The target was a bacterial nucleotidyltransferase.

Target sequence: MSIDMERLAEICRRYQVRELALFGSVLRDDFSADSDVDVLVEFEPEAFVGLVHLGHLQEDLERVVGRRVDLVPKRGLKLFVRDTVLAEAEVIYAVSH

Starting nanobody, numbered sequentially along the chain: QVQLVESGGGLVRTGGSLRLSCAASGSLFGHPVMKWYRQAPGLQREWIATIFNAELIFYASSVEGRFTGSRENEETVYLYLNNLEPEDTAVYYCEVRIPAKKESYWGQGTQVTVSS

The predicted pose of the binder on its target:
């Protein structure tokens, strides 16, 4: 699967994403054609983010990635896995100057 | 402990193709994320591709559709450069990132020169 970063960046700007990262099986050798892509998201502080916003972002990301995306807000990580996930995640989009 | 060797660069005419290789050796841990960058004279290093695995590869828009990354195994990735233009002239680098250690290793680079 080949992903054009500008298509991804456009979606991130539309949904006020500050940072997008991949984690989970995509970083391990057990990732397969059937695996979901685990995506960690942080939004800009001014963003209003409800379930519809998250759902639309997830759907648009799935269209670009070409497979199911499991979208997880950074602040929604459970405490016992938070440090592990944050340490392993690979950032693919971040707002910069 | 990790060493990277890029190879496959050279001189090619506009419209030509090359295959770059990046081979890693040493103490790799897990499934390292491998990336390609390039740096033209006088410019900052530009990210061009991130290869998570054979199933998932991200590209900079400047090369999408012309360049194709691939991963042969945990140690080796390729970058196929097609429809080359003079603006693609640069030293091409690979980087291996070991996320758990927050460490990155770089090769010495391979020169690609595209003549008109």
């Amino acid at each position: 699967m080949s992903i054009d970063m500008e298509r991804l960046a456009e979606i991130c700007r539309r949904y006020q994403v500050r940072e997008l990262a991949l984690f989970g099986s995509v970083l391990r050798d057990d990732f397969s054609a059937d695996s979901d892509v685990d995506v960690l998201v942080e939004f800009e502080p001014e963003a209003f983010v409800g379930l519809v916003h998250l759902g639309h972002l997830q759907e648009d990301l799935e269209r670009v990635v070409g497979r199911r995306v499991d979208l997880v807000p950074k602040r929604g990580l459970k405490l016992f896995v938070r440090d592990t996930v944050l340490a392993e995640a690979e950032v693919i989009y971040a707002v910069s100057h | 402990q990790v060493q990277l060797v890029e190879s496959g660069g050279g001189l090619v005419r506009t419209g030509g193709s090359l295959r770059l290789s990046c081979a890693a050796s040493g103490s790799l841990f897990g499934h390292p994320v491998m990336k390609w960058y390039r740096q033209a004279p006088g410019l900052q290093r530009e990210w061009i591709a991130t290869i998570f695995n054979a199933e998932l590869i991200f590209y900079a828009s400047s090369v999408e559709g012309r360049f194709t990354g691939s991963r042969e195994n945990e140690e080796t990735v390729y970058l196929y450069l097609n429809n080359l233009e003079p603006e693609d002239t640069a030293v091409y680098y690979c980087e291996v990132r070991i996320p758990a250690k927050k460490e990155s290793y770089w090769g010495q680079g391979t020169q690609v020169t595209v003549s008109s």

Every structure and every effect on binding described here was predicted by computer rather than measured.

## Mutant 1: K35N

When K35N was put into the binder's CDR1, predicted affinity for the target fell sharply. In the parent, the best design so far, K35 formed a salt bridge with target E90. Asparagine is shorter and uncharged, so it probably could not replace that pairing. The mutant could not be placed reliably on the target and was dropped.

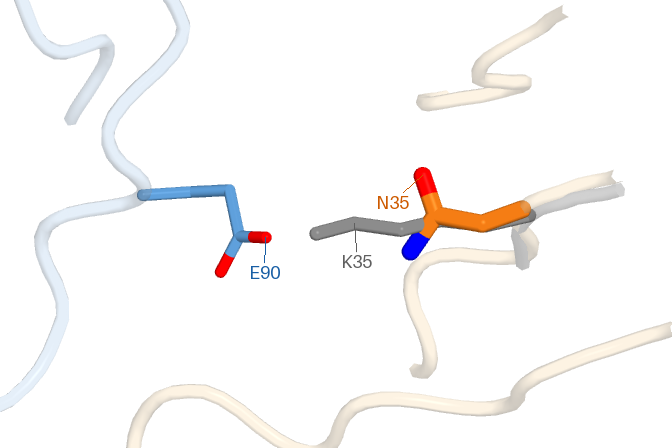
K35N beside target E90, with the old side chain in gray, the new one in orange and the target in blue. These views use one predicted model apiece and draw its polar contacts as dashes; the text counts only contacts that most of the models share.

## Mutant 2: P99N

Once changed by P99N in CDR3, the binder was predicted to bind more strongly. Proline had simply rested against target E88. Asparagine kept that contact and added hydrogen bonds to target E90 and the backbone of target A89, while binder A100 gained a backbone hydrogen bond with target A87. Unlike proline, asparagine can donate hydrogen bonds, which plausibly helped here.

Elsewhere, binder P32 met target L27, binder H31 left target L27 and R28, and binder N53 lost its bond to the backbone of target V26. This mutant became the parent.

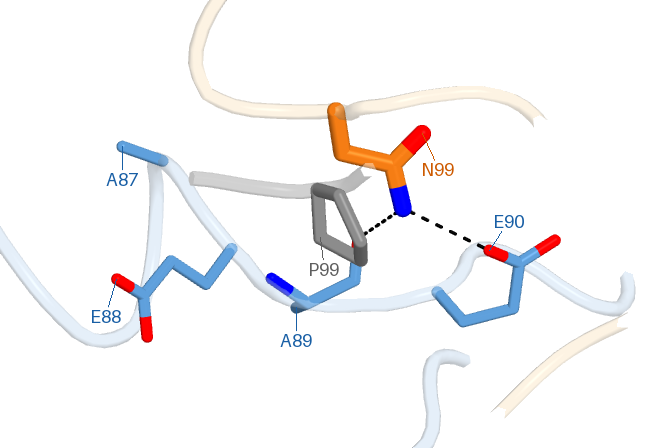
P99N with target A87, E88, A89 and E90.

## Mutant 3: P32N

Computed affinity after P32N in CDR1 stood far below that of the parent. Proline had lain against target L27, and the mutant had no dependable binding position. A polar amide is a poor partner for leucine, and removing the proline ring may also have loosened the loop.

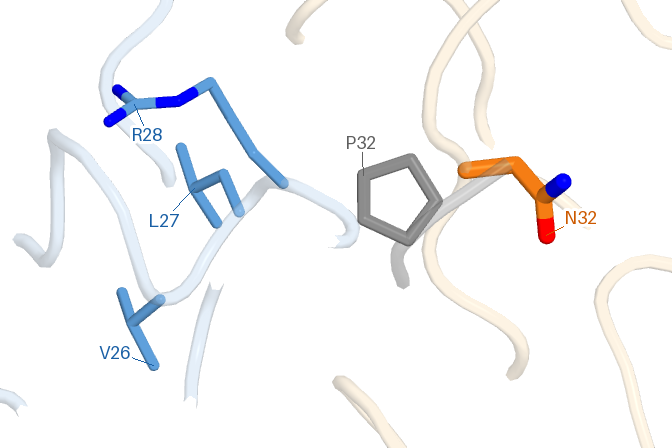
P32N with target V26, L27 and R28.

## Mutant 4: G30Y

According to the prediction, the G30Y mutant bound far worse than the parent. This CDR1 glycine had only grazed target D29, and tyrosine found no lasting partner. Binder H31 gained contact with target R28 and D29, but binder P32 lost target L27 and binder F52 lost target V26. The bulky residue may have shifted the loop at the expense of hydrophobic packing.

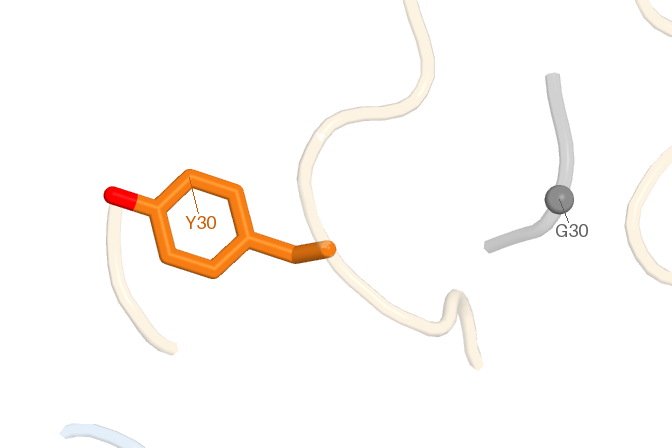
G30Y, with the old binder laid onto the new pose and no target residue close enough to draw.

## Mutant 5: P32Y, N53K, F58I

With P32Y in CDR1 and N53K and F58I in CDR2, the binder was expected to bind less avidly. Y32 only brushed target L27. K53 lay against target L27 and R28, replacing asparagine's hydrogen bond to the R28 backbone. F58 had touched target I3, M5, L8, L22 and I92, whereas the smaller isoleucine missed L8 and L22.

Binder I57 and Y59 also lost their backbone bonds to target I3, and binder W47 left target M5. Gains by binder H31 (target R28 and E88) and L56 (target V26) apparently did not compensate. No single change could be blamed.

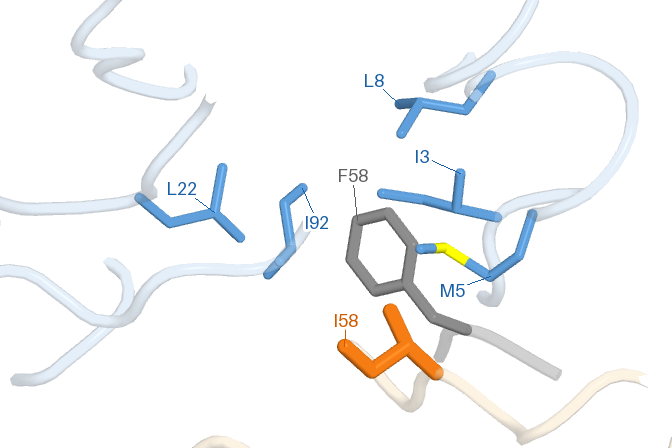
F58I with target I3, M5, L8, L22 and I92.

## Mutant 6: F52Y, L56V, N99Q

There was reason to expect that F52Y, L56V and N99Q together made binding much weaker. In the parent's CDR2, F52 sat against target L22, V26, L27 and E90, and L56 against target M1 and V37. No convincing complex emerged for the mutant. An added hydroxyl at 52, a shorter side chain at 56 or a longer amide at 99 in CDR3 could each have spoiled the fit.

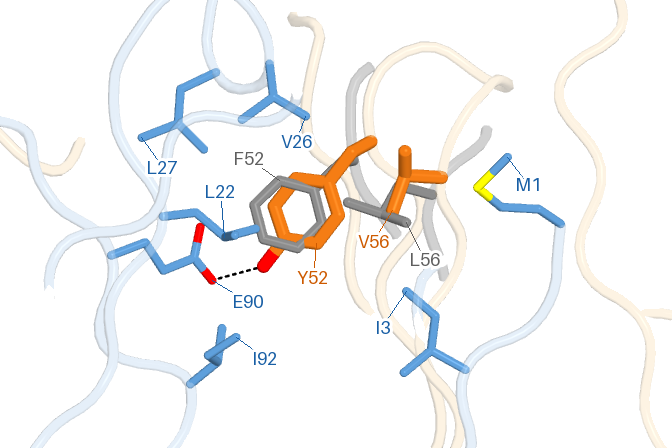
F52Y and L56V with target M1, I3, L22, V26, L27, E90 and I92.

## Mutant 7: F58W

When F58W went into CDR2, predicted affinity dropped steeply. Phenylalanine had nestled among target I3, M5, L8, L22 and I92, and the mutant's placement was uncertain. Tryptophan is also aromatic, but its larger ring system was probably too much for this hydrophobic patch. Matching chemistry does not guarantee matching shape.

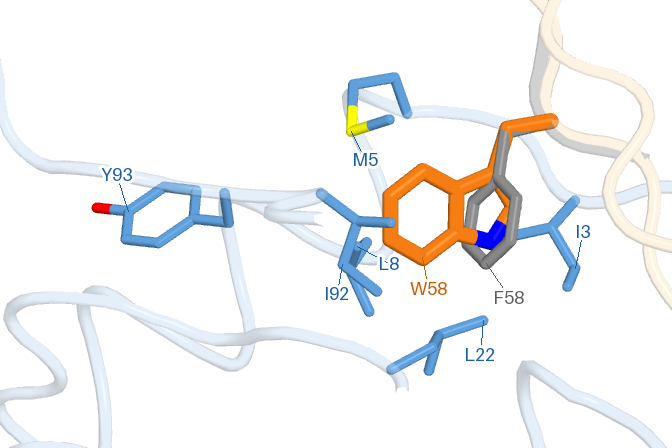
F58W laid onto the parent's pose, with target I3, M5, L8, L22, I92 and Y93.

## Mutant 8: F52M, A54S, E55F

Changed by F52M, A54S and E55F in CDR2, the binder was predicted to bind much less strongly. M52 kept target L22, L27 and E90 but lost V26, and S54 gave up alanine's contact with target F31. F55 retained the backbone bond with target M1 and spread over target F31, S32 and A33.

Binder N53 regained its bond to the backbone of target V26, while binder V33 lost target E90. The new aromatic contacts did not rescue the combination, although the individual effects remained unresolved.

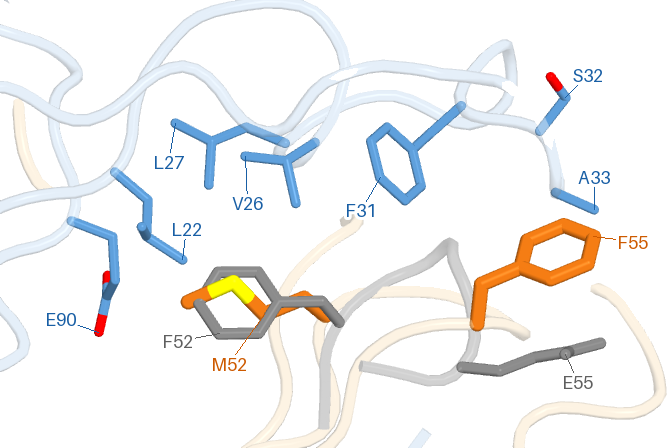
F52M and E55F with target L22, V26, L27, F31, S32, A33 and E90.

## Mutant 9: N99S

Modelled affinity after N99S in CDR3 lay far below the parent's. Serine may have been too short to reproduce asparagine's hydrogen bonds to target A89 and E90, and no reliable complex was found. That was at most a partial explanation, since the starting design had been placed on the target with proline here and without those bonds.

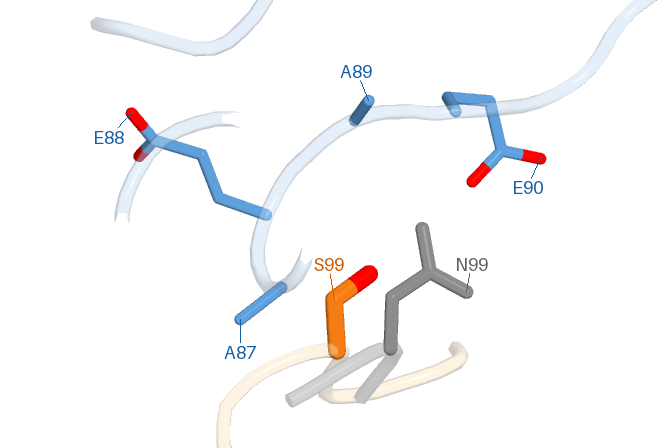
N99S with target A87, E88, A89 and E90.

## Mutant 10: V33Q

The prediction had the V33Q mutant binding much worse than the parent. This CDR1 valine had leaned on target E90, the glutamate also engaged by binder K35 and N99. The longer, polar glutamine may have crowded that arrangement, though the mutant gave no trustworthy structure in which to check.

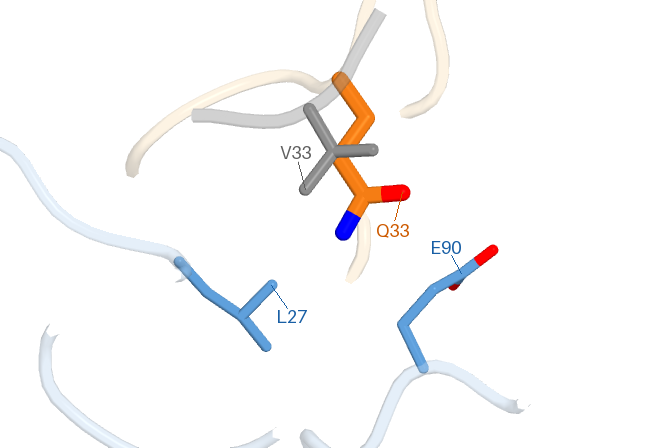
V33Q with target L27 and E90.

## Mutant 11: K35Q

With K35Q in CDR1, the binder was expected to bind far less avidly. The salt bridge to target E90 was no longer possible, and the mutant found no well-defined position. Glutamine reaches farther than asparagine, yet both fared badly, which suggested that lysine's positive charge mattered.

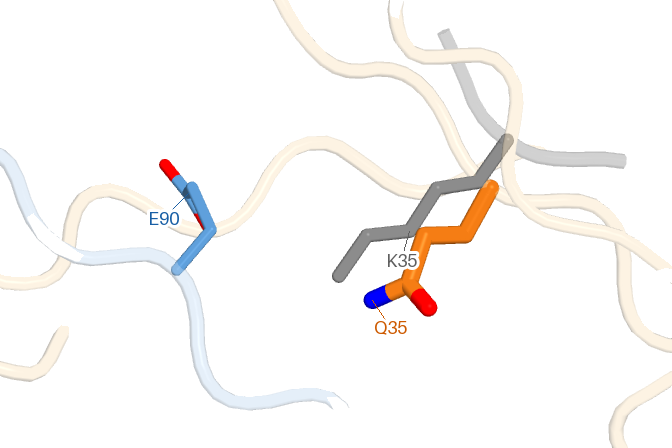
K35Q beside target E90.

## Mutant 12: A54P, E55R, N99P

There were grounds to expect that A54P, E55R and N99P weakened binding greatly. In the parent's CDR2, A54 touched target F31 and E55 shared a backbone bond with target M1. The mutant's contacts could not be established. Restoring proline at 99 undid the earlier CDR3 gain, but the starting design had tolerated that residue, so the stiffened backbone or reversed charge in CDR2 probably contributed.

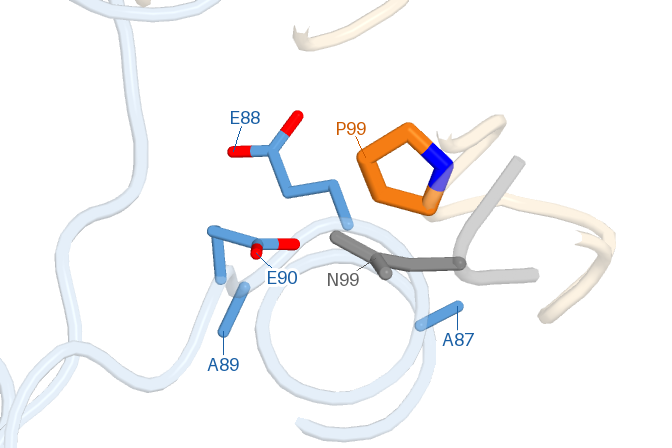
N99P with target A87, E88, A89 and E90.

## Mutant 13: F52L

When F52L was introduced into CDR2, predicted affinity fell. Phenylalanine had spanned target L22, V26, L27 and E90, but leucine held only L22. Binder V33 also lost target E90, binder F58 lost target L8, and binder E74 came near the similarly charged target D29. Hydrophobicity alone seemed insufficient without the broad, flat ring.

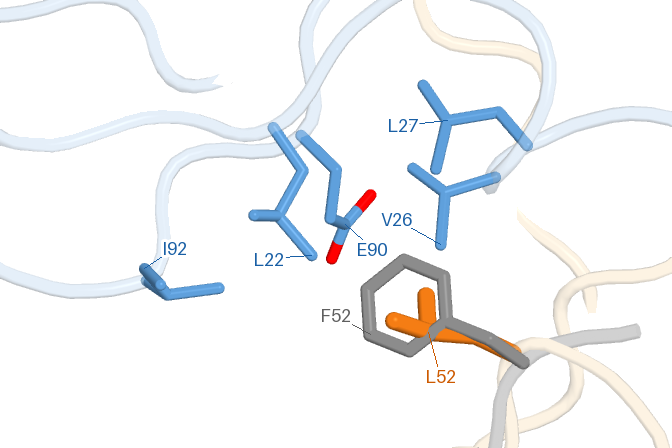
F52L with target L22, V26, L27, E90 and I92.

## Mutant 14: F52R

Altered by F52R, the binder was computed to bind far less strongly. Arginine might in principle have paired with target E90, but the ring's other partners, target L22, V26 and L27, were hydrophobic. Burying a charge among them was probably costly, and no credible binding mode appeared.

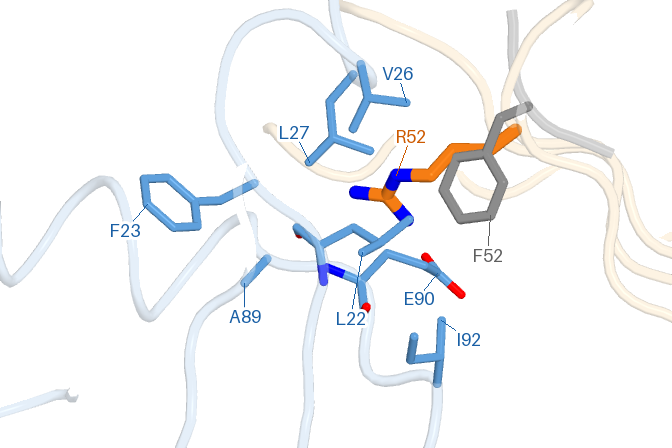
F52R laid onto the parent's pose, with target residues including L22, V26, L27 and E90.

## Mutant 15: N99K

Predicted affinity after N99K in CDR3 stood far beneath that of the parent. Lysine kept the hydrogen bond to the backbone of target A89 but lost asparagine's contacts with target E88 and E90. Binder A100 lost its backbone bond to target A87, and binder E74 approached the like charge of target D29. Despite the neighboring glutamates, lysine formed no salt bridge, so geometry seemed to matter more than charge here.

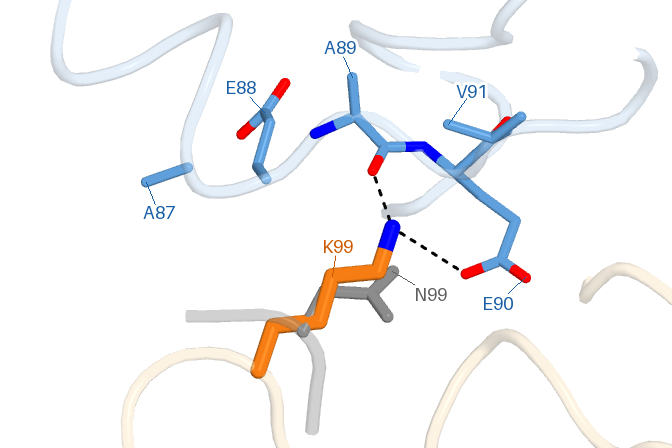
N99K with target A87, E88, A89, E90 and V91.

## Mutant 16: E55D

By the prediction, the E55D mutant bound far better than the parent. This CDR2 residue made the same backbone bond with target M1 before and after, so its own contacts did not explain the gain. Nearby, binder A54 added contact with target S32 and a hydrogen bond from its backbone to target R67, and binder L56 traded target M1 for F31. The shorter acid may have favored a better-fitting turn. This mutant became the parent, carrying P99N and E55D.

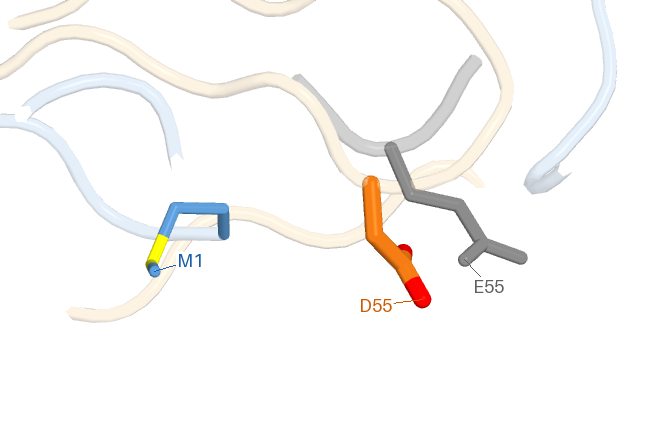
E55D beside target M1.

## Mutant 17: F52T, F58G, Y59R

With F52T, F58G and Y59R in CDR2, the binder was modelled as binding much less avidly. Both phenylalanine rings that had covered the target's hydrophobic surface were gone. Y59 had touched target S2 and made backbone bonds with target I3 and M5. The mutant could not be positioned with any certainty. Lost packing was a likely cause, though the changes were not tested separately.

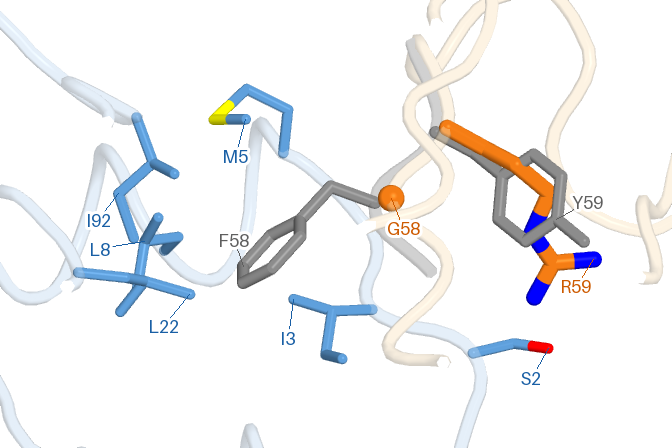
Y59R and F58G laid onto the parent's pose, with target S2, I3, M5, L8, L22 and I92.

## Mutant 18: N53R, A54G, I57T

There was reason to expect that N53R, A54G and I57T in CDR2 made binding stronger. R53 exchanged asparagine's bond to the backbone of target R28 for a salt bridge with target D29 and packing against D29 and F31. G54 lost alanine's contacts with target F31 and S32 but kept its backbone bond to target R67. T57 preserved the backbone bonds with target M1 and I3.

Binder S61 and N99 lost hydrogen bonds to the backbones of target E6 and E88, respectively. The salt bridge was a plausible benefit, but the gain could be assigned only to the whole set, which was kept.

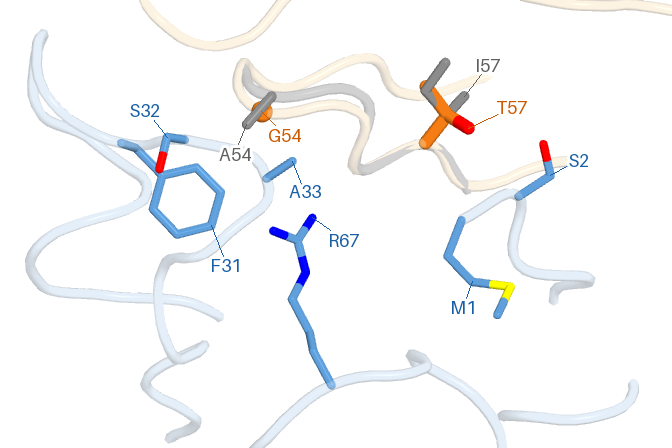
A54G and I57T with target M1, S2, F31, S32, A33 and R67.

## What the target favored

The best design carried N53R, A54G, E55D, I57T and P99N. It was predicted to bind far better than the starting nanobody, with a confidently modelled interface.

Final sequence: QVQLVESGGGLVRTGGSLRLSCAASGSLFGHPVMKWYRQAPGLQREWIATIFRGDLTFYASSVEGRFTGSRENEETVYLYLNNLEPEDTAVYYCEVRINAKKESYWGQGTQVTVSS

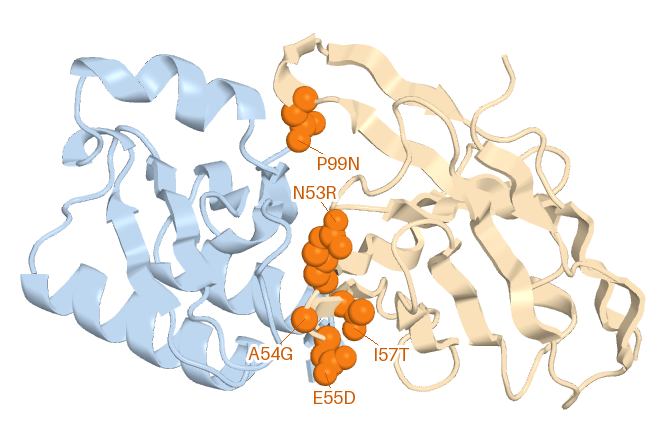
The final complex, with the target in pale blue, the binder in pale orange and side chains that differ from the start as orange spheres.

The predictions favored a hydrophobic core built on phenylalanines at binder positions 52 and 58, covering target I3, M5, L8, L22, V26 and I92. Beside it, binder 55, 57 and 59 bonded through their backbones to the target's N-terminal residues. Aspartate was strongly preferred to glutamate at 55, and R53, facing target D29, was favored in combination with G54 and T57.

Around target E90, the predictions favored a positive lysine at binder 35, a compact valine at 33 and a hydrogen-bonding asparagine at 99. They argued against neutral amides at 35, serine or lysine at 99, leucine or arginine at 52, tryptophan at 58, and bulkier or more polar replacements for G30, P32 and V33 in CDR1.